Mutations in a minibinder designed against a Plasmodium COQ10 homolog

The starting design was an 88-residue minibinder that laid its second helix across a largely hydrophobic face of the coenzyme Q-binding protein COQ10 homolog from Plasmodium yoelii yoelii. All structures and binding outcomes described here were computed rather than measured.

Target sequence: MIVGILPCKLAVNKIIKRRHSILLDKFMNSKEIIYRKNVDIICKNNIFFYTILNVDEYKHFLPYVTDSEITYKCDECFNADLQIENIFFKEKYKSIIKYKYPTTIMVSSHDTSLFYHLITEWDIKDKQNYINVNFYINFKVSSIHNIFI

Starting binder sequence: MKITARSYRSRNEDGEPVYLIDIVTIDDDGRVSTERIIHPDDPDDPAATAEIGRRLVNSDPLFAALVAIGNALLDYGVEYMERRRAAQ

This is the structural model for those sequences.
Amino acid sequence: MIVGILPCKLAVNKIIKRRHSILLDKFMNSKEIIYRKNVDIICKNNIFFYTILNVDEYKHFLPYVTDSEITYKCDECFNADLQIENIFFKEKYKSIIKYKYPTTIMVSSHDTSLFYHLITEWDIKDKQNYINVNFYINFKVSSIHNIFI
Amino acid sequence: MKITARSYRSRNEDGEPVYLIDIVTIDDDGRVSTERIIHPDDPDDPAATAEIGRRLVNSDPLFAALVAIGNALLDYGVEYMERRRAAQ
């Protein structure tokens, strides 16, 4: 009779622990999406560079950006608060912007209710009569985010 | 799941300019799938950009918005900043 292999008190605790672990694994499941674009722009590198850094203006002209504010500045670094929304989502997050004039801007956001990380990179190469811009996004979101949206 | 999308210019066998979109998906089981979209008419065609956006929207609407924000900065960010300065 196989019934003699019923779990003891310790085995029942292991079963309960496994159920919690499975739930945590499901919530910790994530989707990572990477986007790259390379484009040539007839523009001076410094003008484009400062256009990207002008985060306070984002809320005035960018799609989905409903609030944006630079909250702290230091040499080659600043923090910003952003809010983005449409009919599917409304999200607020903090970004740390690190940059090297006039070539590199790196934006990072971590550990929000939405995503484990959001990393944006801008790489600007001067070609005299134009600039070459590499745009990169690395976005990692949990399965829970997909359920709520 | 991990989705990587890359767009770039290339040439076909006849030397004609094309726009390539490479999409690589790695699912939760580690299975890899790849897809290449070739757009033969115009490497700078908005339709190629729209196709990447459509695929990314199907995967996550928040990510698609972030891509749109980045593209707006690329497409008209400098023009907006120049017009705003002139209006002050």

Binder M1, I3 and A5 formed backbone hydrogen bonds along target residues S30 to R36. On the second helix, binder L62, F63 and L66 gathered around target F139, while binder L73 and L74 met aromatic residues including target W122. Each variant was made from the best design so far, called the incumbent, and compared with it. All mutations were in the binder.

The interaction between the target and the Y80->H variant was predicted to suffer. The tyrosine, late in the second helix, had rested against target F61, whereas histidine only grazed target I47. The smaller, more polar ring probably gave up useful aromatic packing.

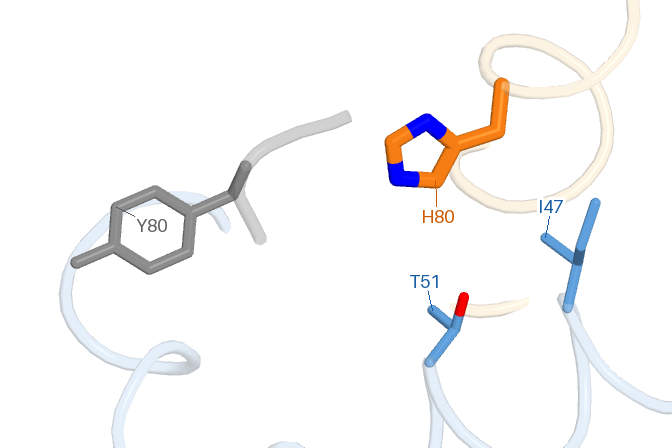
Y80->H near target I47 and T51, with the old binder laid onto the new pose, the old side chain gray, the new one orange and target residues blue. Dashes in these pictures mark polar contacts in a single prediction; some don't hold up in repeat predictions, and the text doesn't count them.

Predicted binding after I69->K and V78->L was worse than that of the incumbent. Binder I69 had contacted target P63 and V65, and binder V78 had met target C43, I47, F48 and T51. The variant could not be placed reliably. A charge at a nonpolar contact was a plausible cause, but the two mutations were not separated.

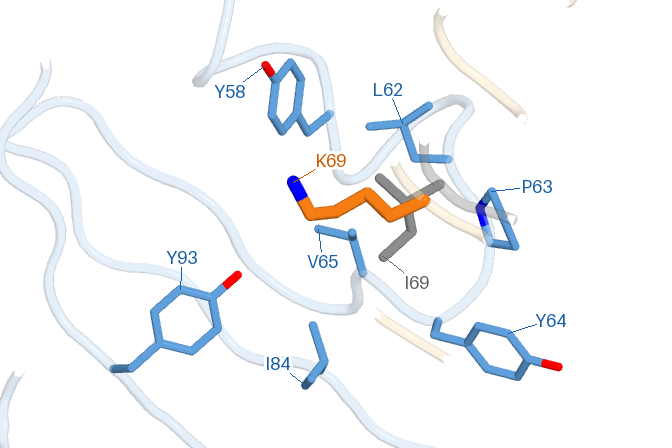
I69->K with target residues including P63, Y64 and V65.

With Y80->H and M81->N introduced, the incumbent was expected to remain the better binder. Binder H80 held no consistent contact, and position 81 exchanged target T51, N54, E57 and F61 for target C43. Both positions thus left the same aromatic ring. The binder also moved, breaking the backbone bonds of its I3.

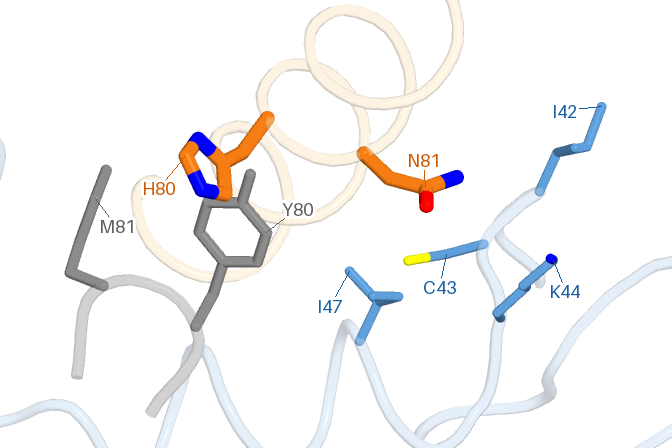
Y80->H and M81->N near target C43, K44 and I47, with the old binder laid onto the new pose.

In brief, the prediction for L62->M with L74->K was far worse. Binder L62 had lain against target I84, F89 and F139, and binder L74 among target V39, F48, W122, V133 and F135. No dependable pose emerged. Burying lysine in the latter cluster would probably be costly, although the methionine may have contributed.

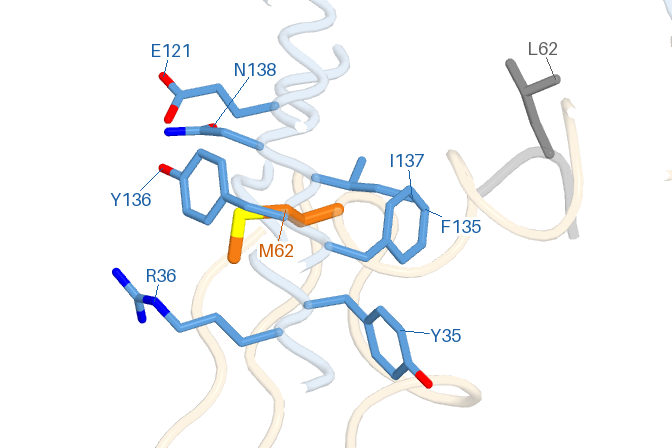
L62->M with target residues including Y35, F135 and I137, with the variant laid onto the earlier pose.

The modelled interaction with the target suffered in the S59->G variant. This loop residue lost its backbone hydrogen bond to target K31 and only brushed target I149. Glycine may have loosened the approach to the second helix, outweighing new contacts with target I41 and T51.

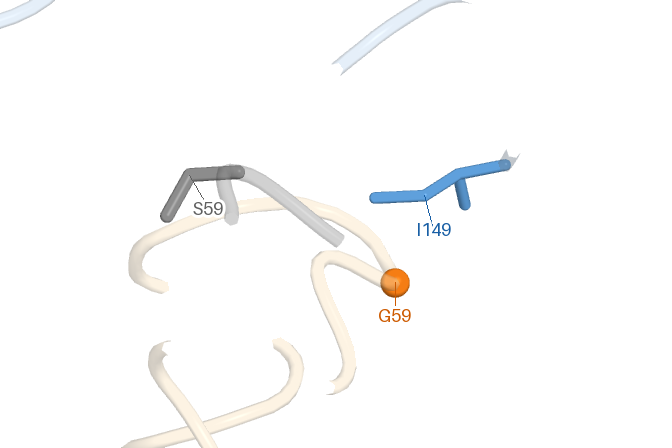
S59->G near target I149, with the old binder laid onto the new pose.

Computed binding after L66->M was worse than the incumbent's. The leucine had fitted among target I84, L118 and F139, and the variant's placement was uncertain. A longer, more flexible side chain may have suited this hydrophobic site less well.

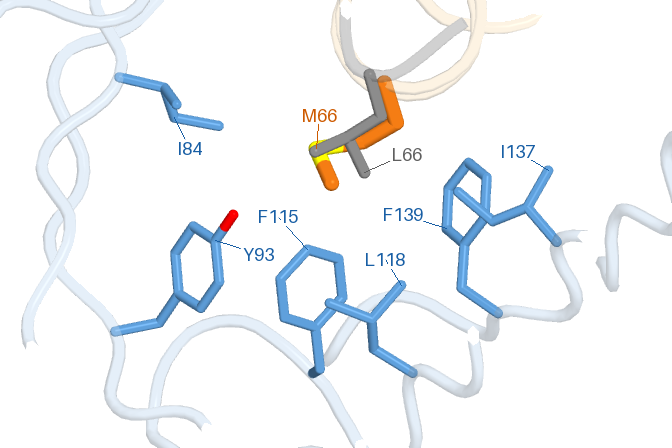
L66->M with target residues including I84, L118 and F139.

Making I69->L left the incumbent as the better predicted binder by far. Isoleucine had touched target P63 and V65, and with leucine no trustworthy pose was found. The two are isomers, so side-chain shape may have mattered, but the contacts did not explain so large an effect.

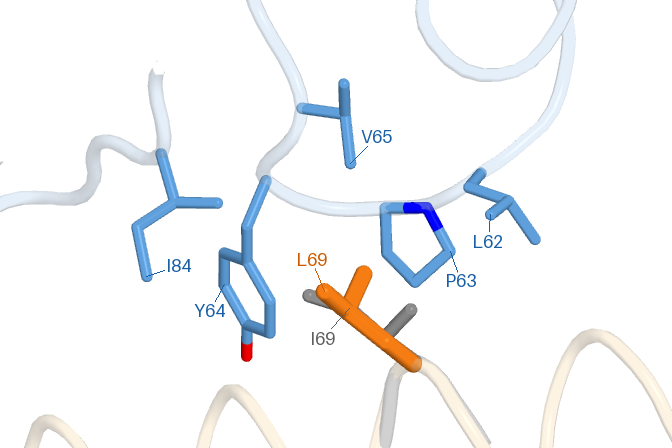
I69->L with target L62, P63, Y64, V65 and I84.

In short, R36->E with I52->F was predicted to be far better. Neither position had made a steady target contact before. Binder E36, in the third strand, now formed backbone hydrogen bonding and a salt bridge with target R36, which the former arginine would presumably have repelled. The pose changed: binder T34 bonded to target N38 and binder E35 to target Y35, while binder M1 and I3 lost their pairing. Binder F52, in the first helix, still had no consistent partner. The exchange of strands was the likeliest explanation, though neither mutation was tested alone. Both were carried forward.

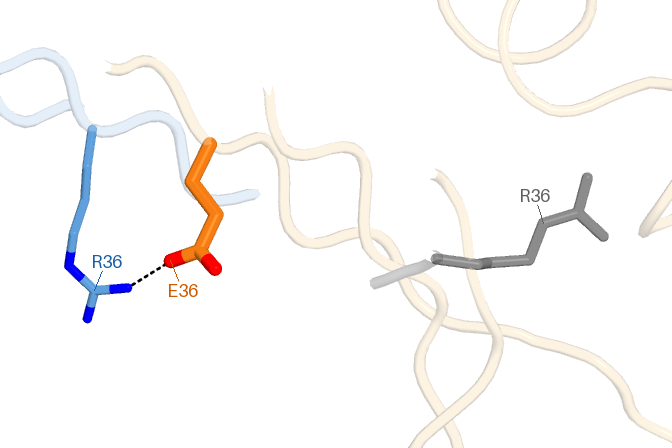
R36->E beside target R36, with the old binder laid onto the new pose.

The predicted interaction suffered greatly in the I38->R variant. Binder I38 had held target I34 through both backbone bonding and packing, and arginine kept neither. Other third-strand contacts disappeared as the binder's N-terminus paired with the target again, suggesting that the β-branched isoleucine helped secure the third-strand arrangement.

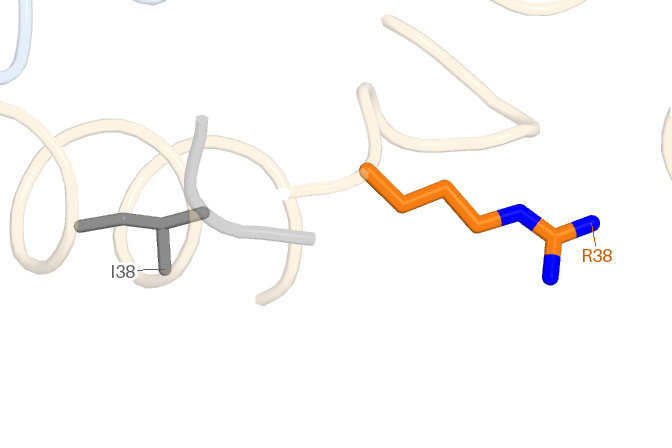
I38->R, with the old binder laid onto the new pose and no target residue close enough to draw.

Binding after P61->F was computed to be worse than that of the incumbent. At the start of the second helix, both side chains contacted target F88 and F89, although the pose shifted. The contacts offered no clear cause; proline may simply have been better at starting the helix.

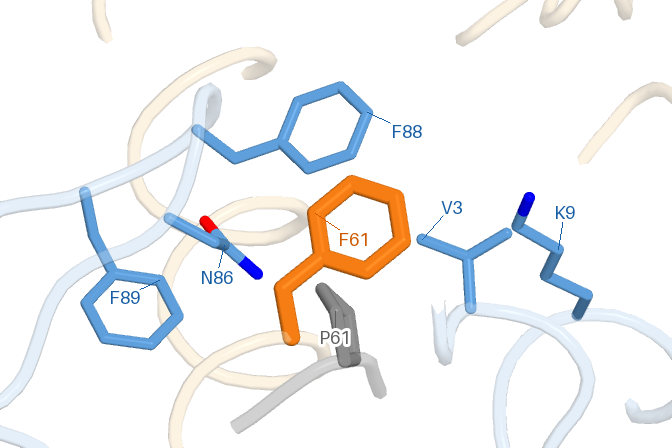
P61->F with target residues including N86, F88 and F89.

With E35->L and L62->W in place, the incumbent was expected to be much the better binder. Position 35 lost its hydrogen bond to target Y35 and its contact with target K37. The tryptophan kept target F89 but exchanged target I84 and F139 for neighbors including L114 and F115. The strand pairing slipped, with binder T34 bonding to target R36 instead of N38. Either the lost polar bond or the added bulk could have been responsible.

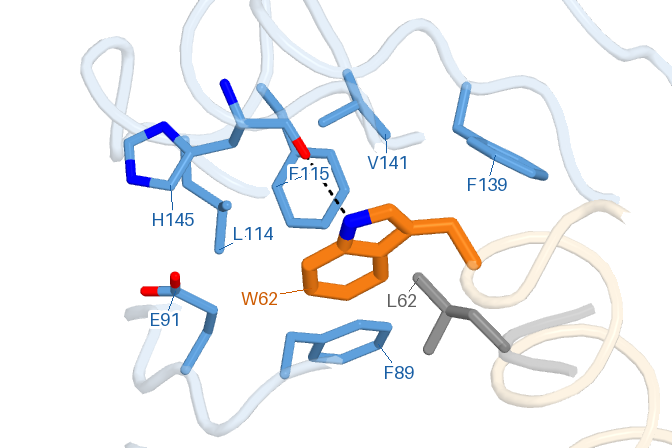
L62->W with target residues including F89, L114, F115 and V141.

The computed verdict on I38->R with V67->I was far worse. Arginine again lost the hold on target I34, while binder position 67 stayed against target Y35. The binder shifted, and the salt bridge to target R36 broke. Given its effect alone, the arginine was probably sufficient to explain the result.

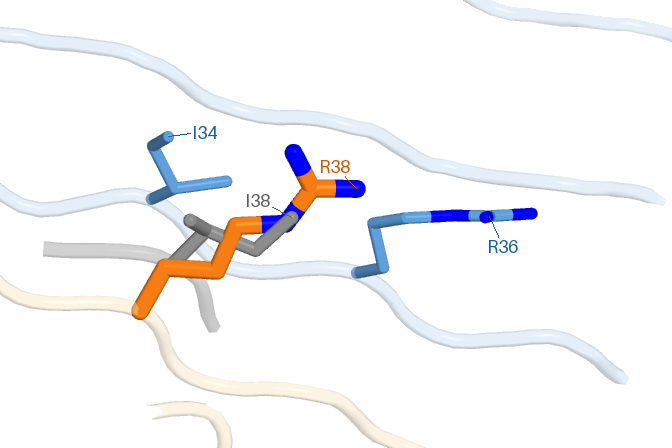
I38->R with target I34 and R36, with the old binder laid onto the new pose.

The interaction between the target and the variant carrying E36->F and I69->S was predicted to suffer badly. Phenylalanine kept the backbone bond to target R36 but replaced the salt bridge with packing. Serine traded contact with target V65 for a hydrogen bond to the backbone of target P63. Binder I38 also lost its backbone pairing as the pose moved. The missing charge, the missing hydrophobic contact or both may have mattered.

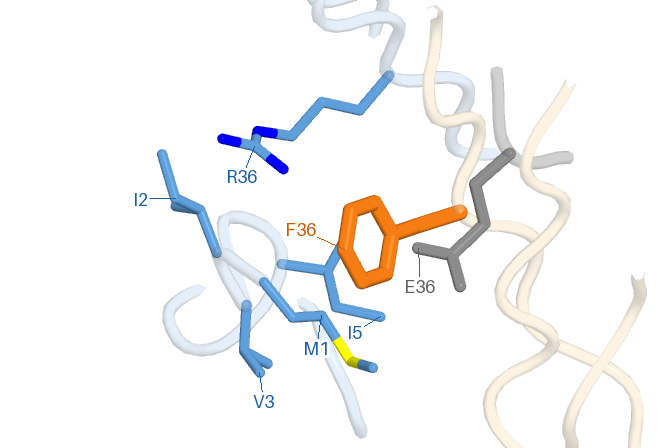
E36->F with target M1, I2, V3, I5 and R36.

Modelled binding after I38->N and L73->T was far worse than the incumbent's. Asparagine preserved the backbone bond to target I34 without the packing. Binder L73 had reached target I52, Y58, F61, L62 and W122, of which threonine retained only W122. Both mutations removed hydrophobic contact, so the loss could not be assigned to one.

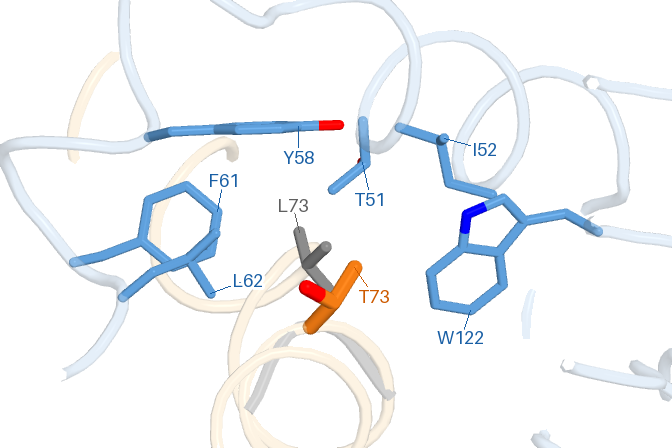
L73->T with target residues including Y58, F61, L62 and W122.

Introducing N71->P left the incumbent far ahead in predicted binding. The asparagine had hydrogen-bonded to target Y35 and K37, whereas proline merely lay against these and target F135. A mid-helix proline probably also distorted the backbone, consistent with the altered pose and the separation of binder F63 from target Y35.

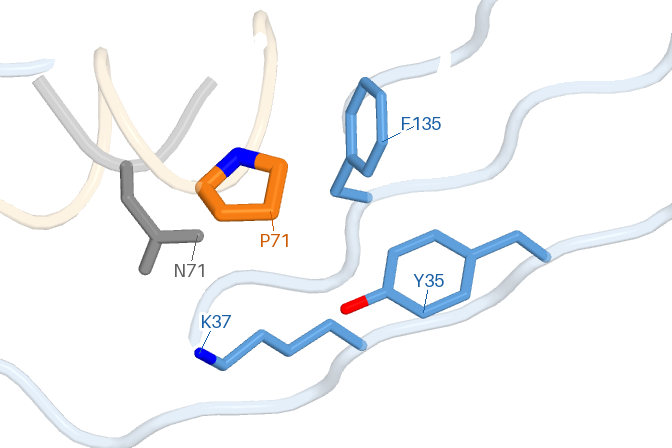
N71->P with target Y35, K37 and F135.

Put briefly, the prediction for L66->V was far worse. Valine kept target L118 but contacted target I137 in place of F139, and binder H39 left target I33. Valine is shorter and less favorable in helices. Together with the methionine result, this suggested a site that preferred the particular shape of leucine.

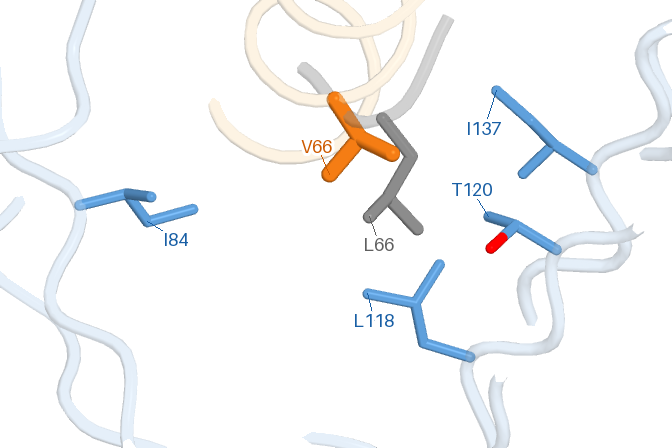
L66->V near target L118 and I137, with the old binder laid onto the new pose.

The predicted interaction benefited greatly in the H39->F variant. The third-strand histidine had rested on target I33, yet phenylalanine only skimmed target E32 and I33. Elsewhere, binder F52 gained target K31 and binder L66 gained target F115, while binder I37 lost target Y35 and binder L62 lost target F139. The new ring's own contacts did not explain the gain, which may have arisen from repacking within the binder. This variant became the incumbent.

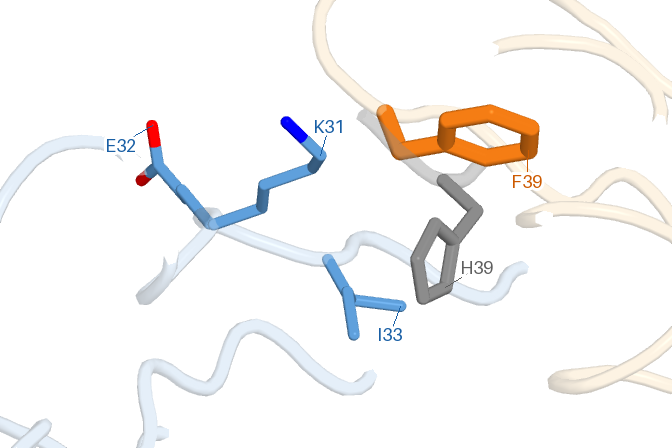
H39->F with target K31, E32 and I33.

Binding after F52->D was predicted to be far worse than that of the incumbent. Phenylalanine had lain against target K31, but aspartate found no lasting partner despite its complementary charge, and binder L66 lost target F115. The ring probably supplied nonpolar surface for the lysine's aliphatic stem or for the binder's own core.

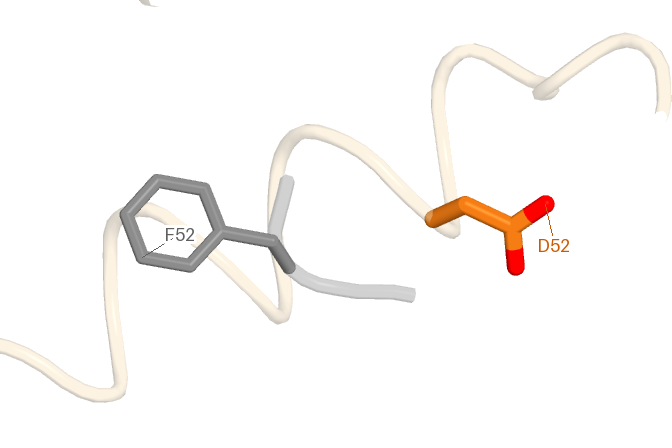
F52->D, with the old binder laid onto the new pose and no target residue close enough to draw.

The best design overall carried R36->E, H39->F and I52->F. Its interface was modelled with confidence, and it was predicted to bind far better than the starting design.

Final binder sequence: MKITARSYRSRNEDGEPVYLIDIVTIDDDGRVSTEEIIFPDDPDDPAATAEFGRRLVNSDPLFAALVAIGNALLDYGVEYMERRRAAQ

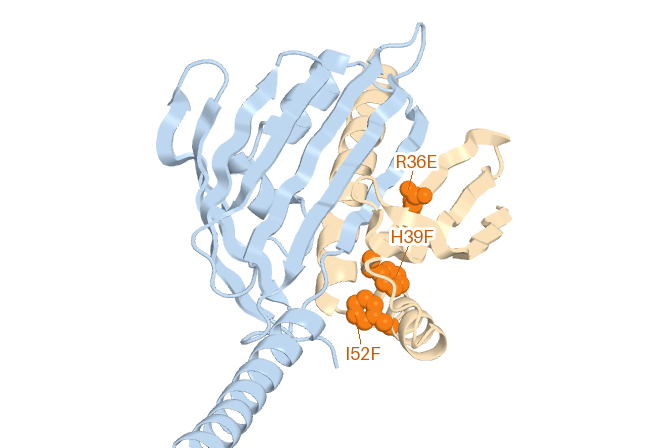
The final complex, with the target pale blue, the binder pale orange and side chains that differ from the start as orange spheres.

The predictions favored a binder that paired its third strand with target I34 to N38 and laid a closely fitted hydrophobic helix alongside. On the strand, they favored binder E36 opposite target R36, a β-branched hydrophobic residue at binder position 38 and, less certainly, a hydrogen-bonding side chain at 35. Phenylalanines at binder positions 39 and 52 were preferred, perhaps partly as internal support. On the binder's second helix, single mutations supported keeping P61, L66, I69 and the polar N71, while paired mutations were consistent with a need for leucines at 62, 73 and 74. Binder S59 and Y80 were preferred in the starting pose. The predictions argued against a charge at binder position 38 or 52, polar residues in the hydrophobic contacts, proline in mid-helix, and even the conservative exchanges tried at 66 and 69.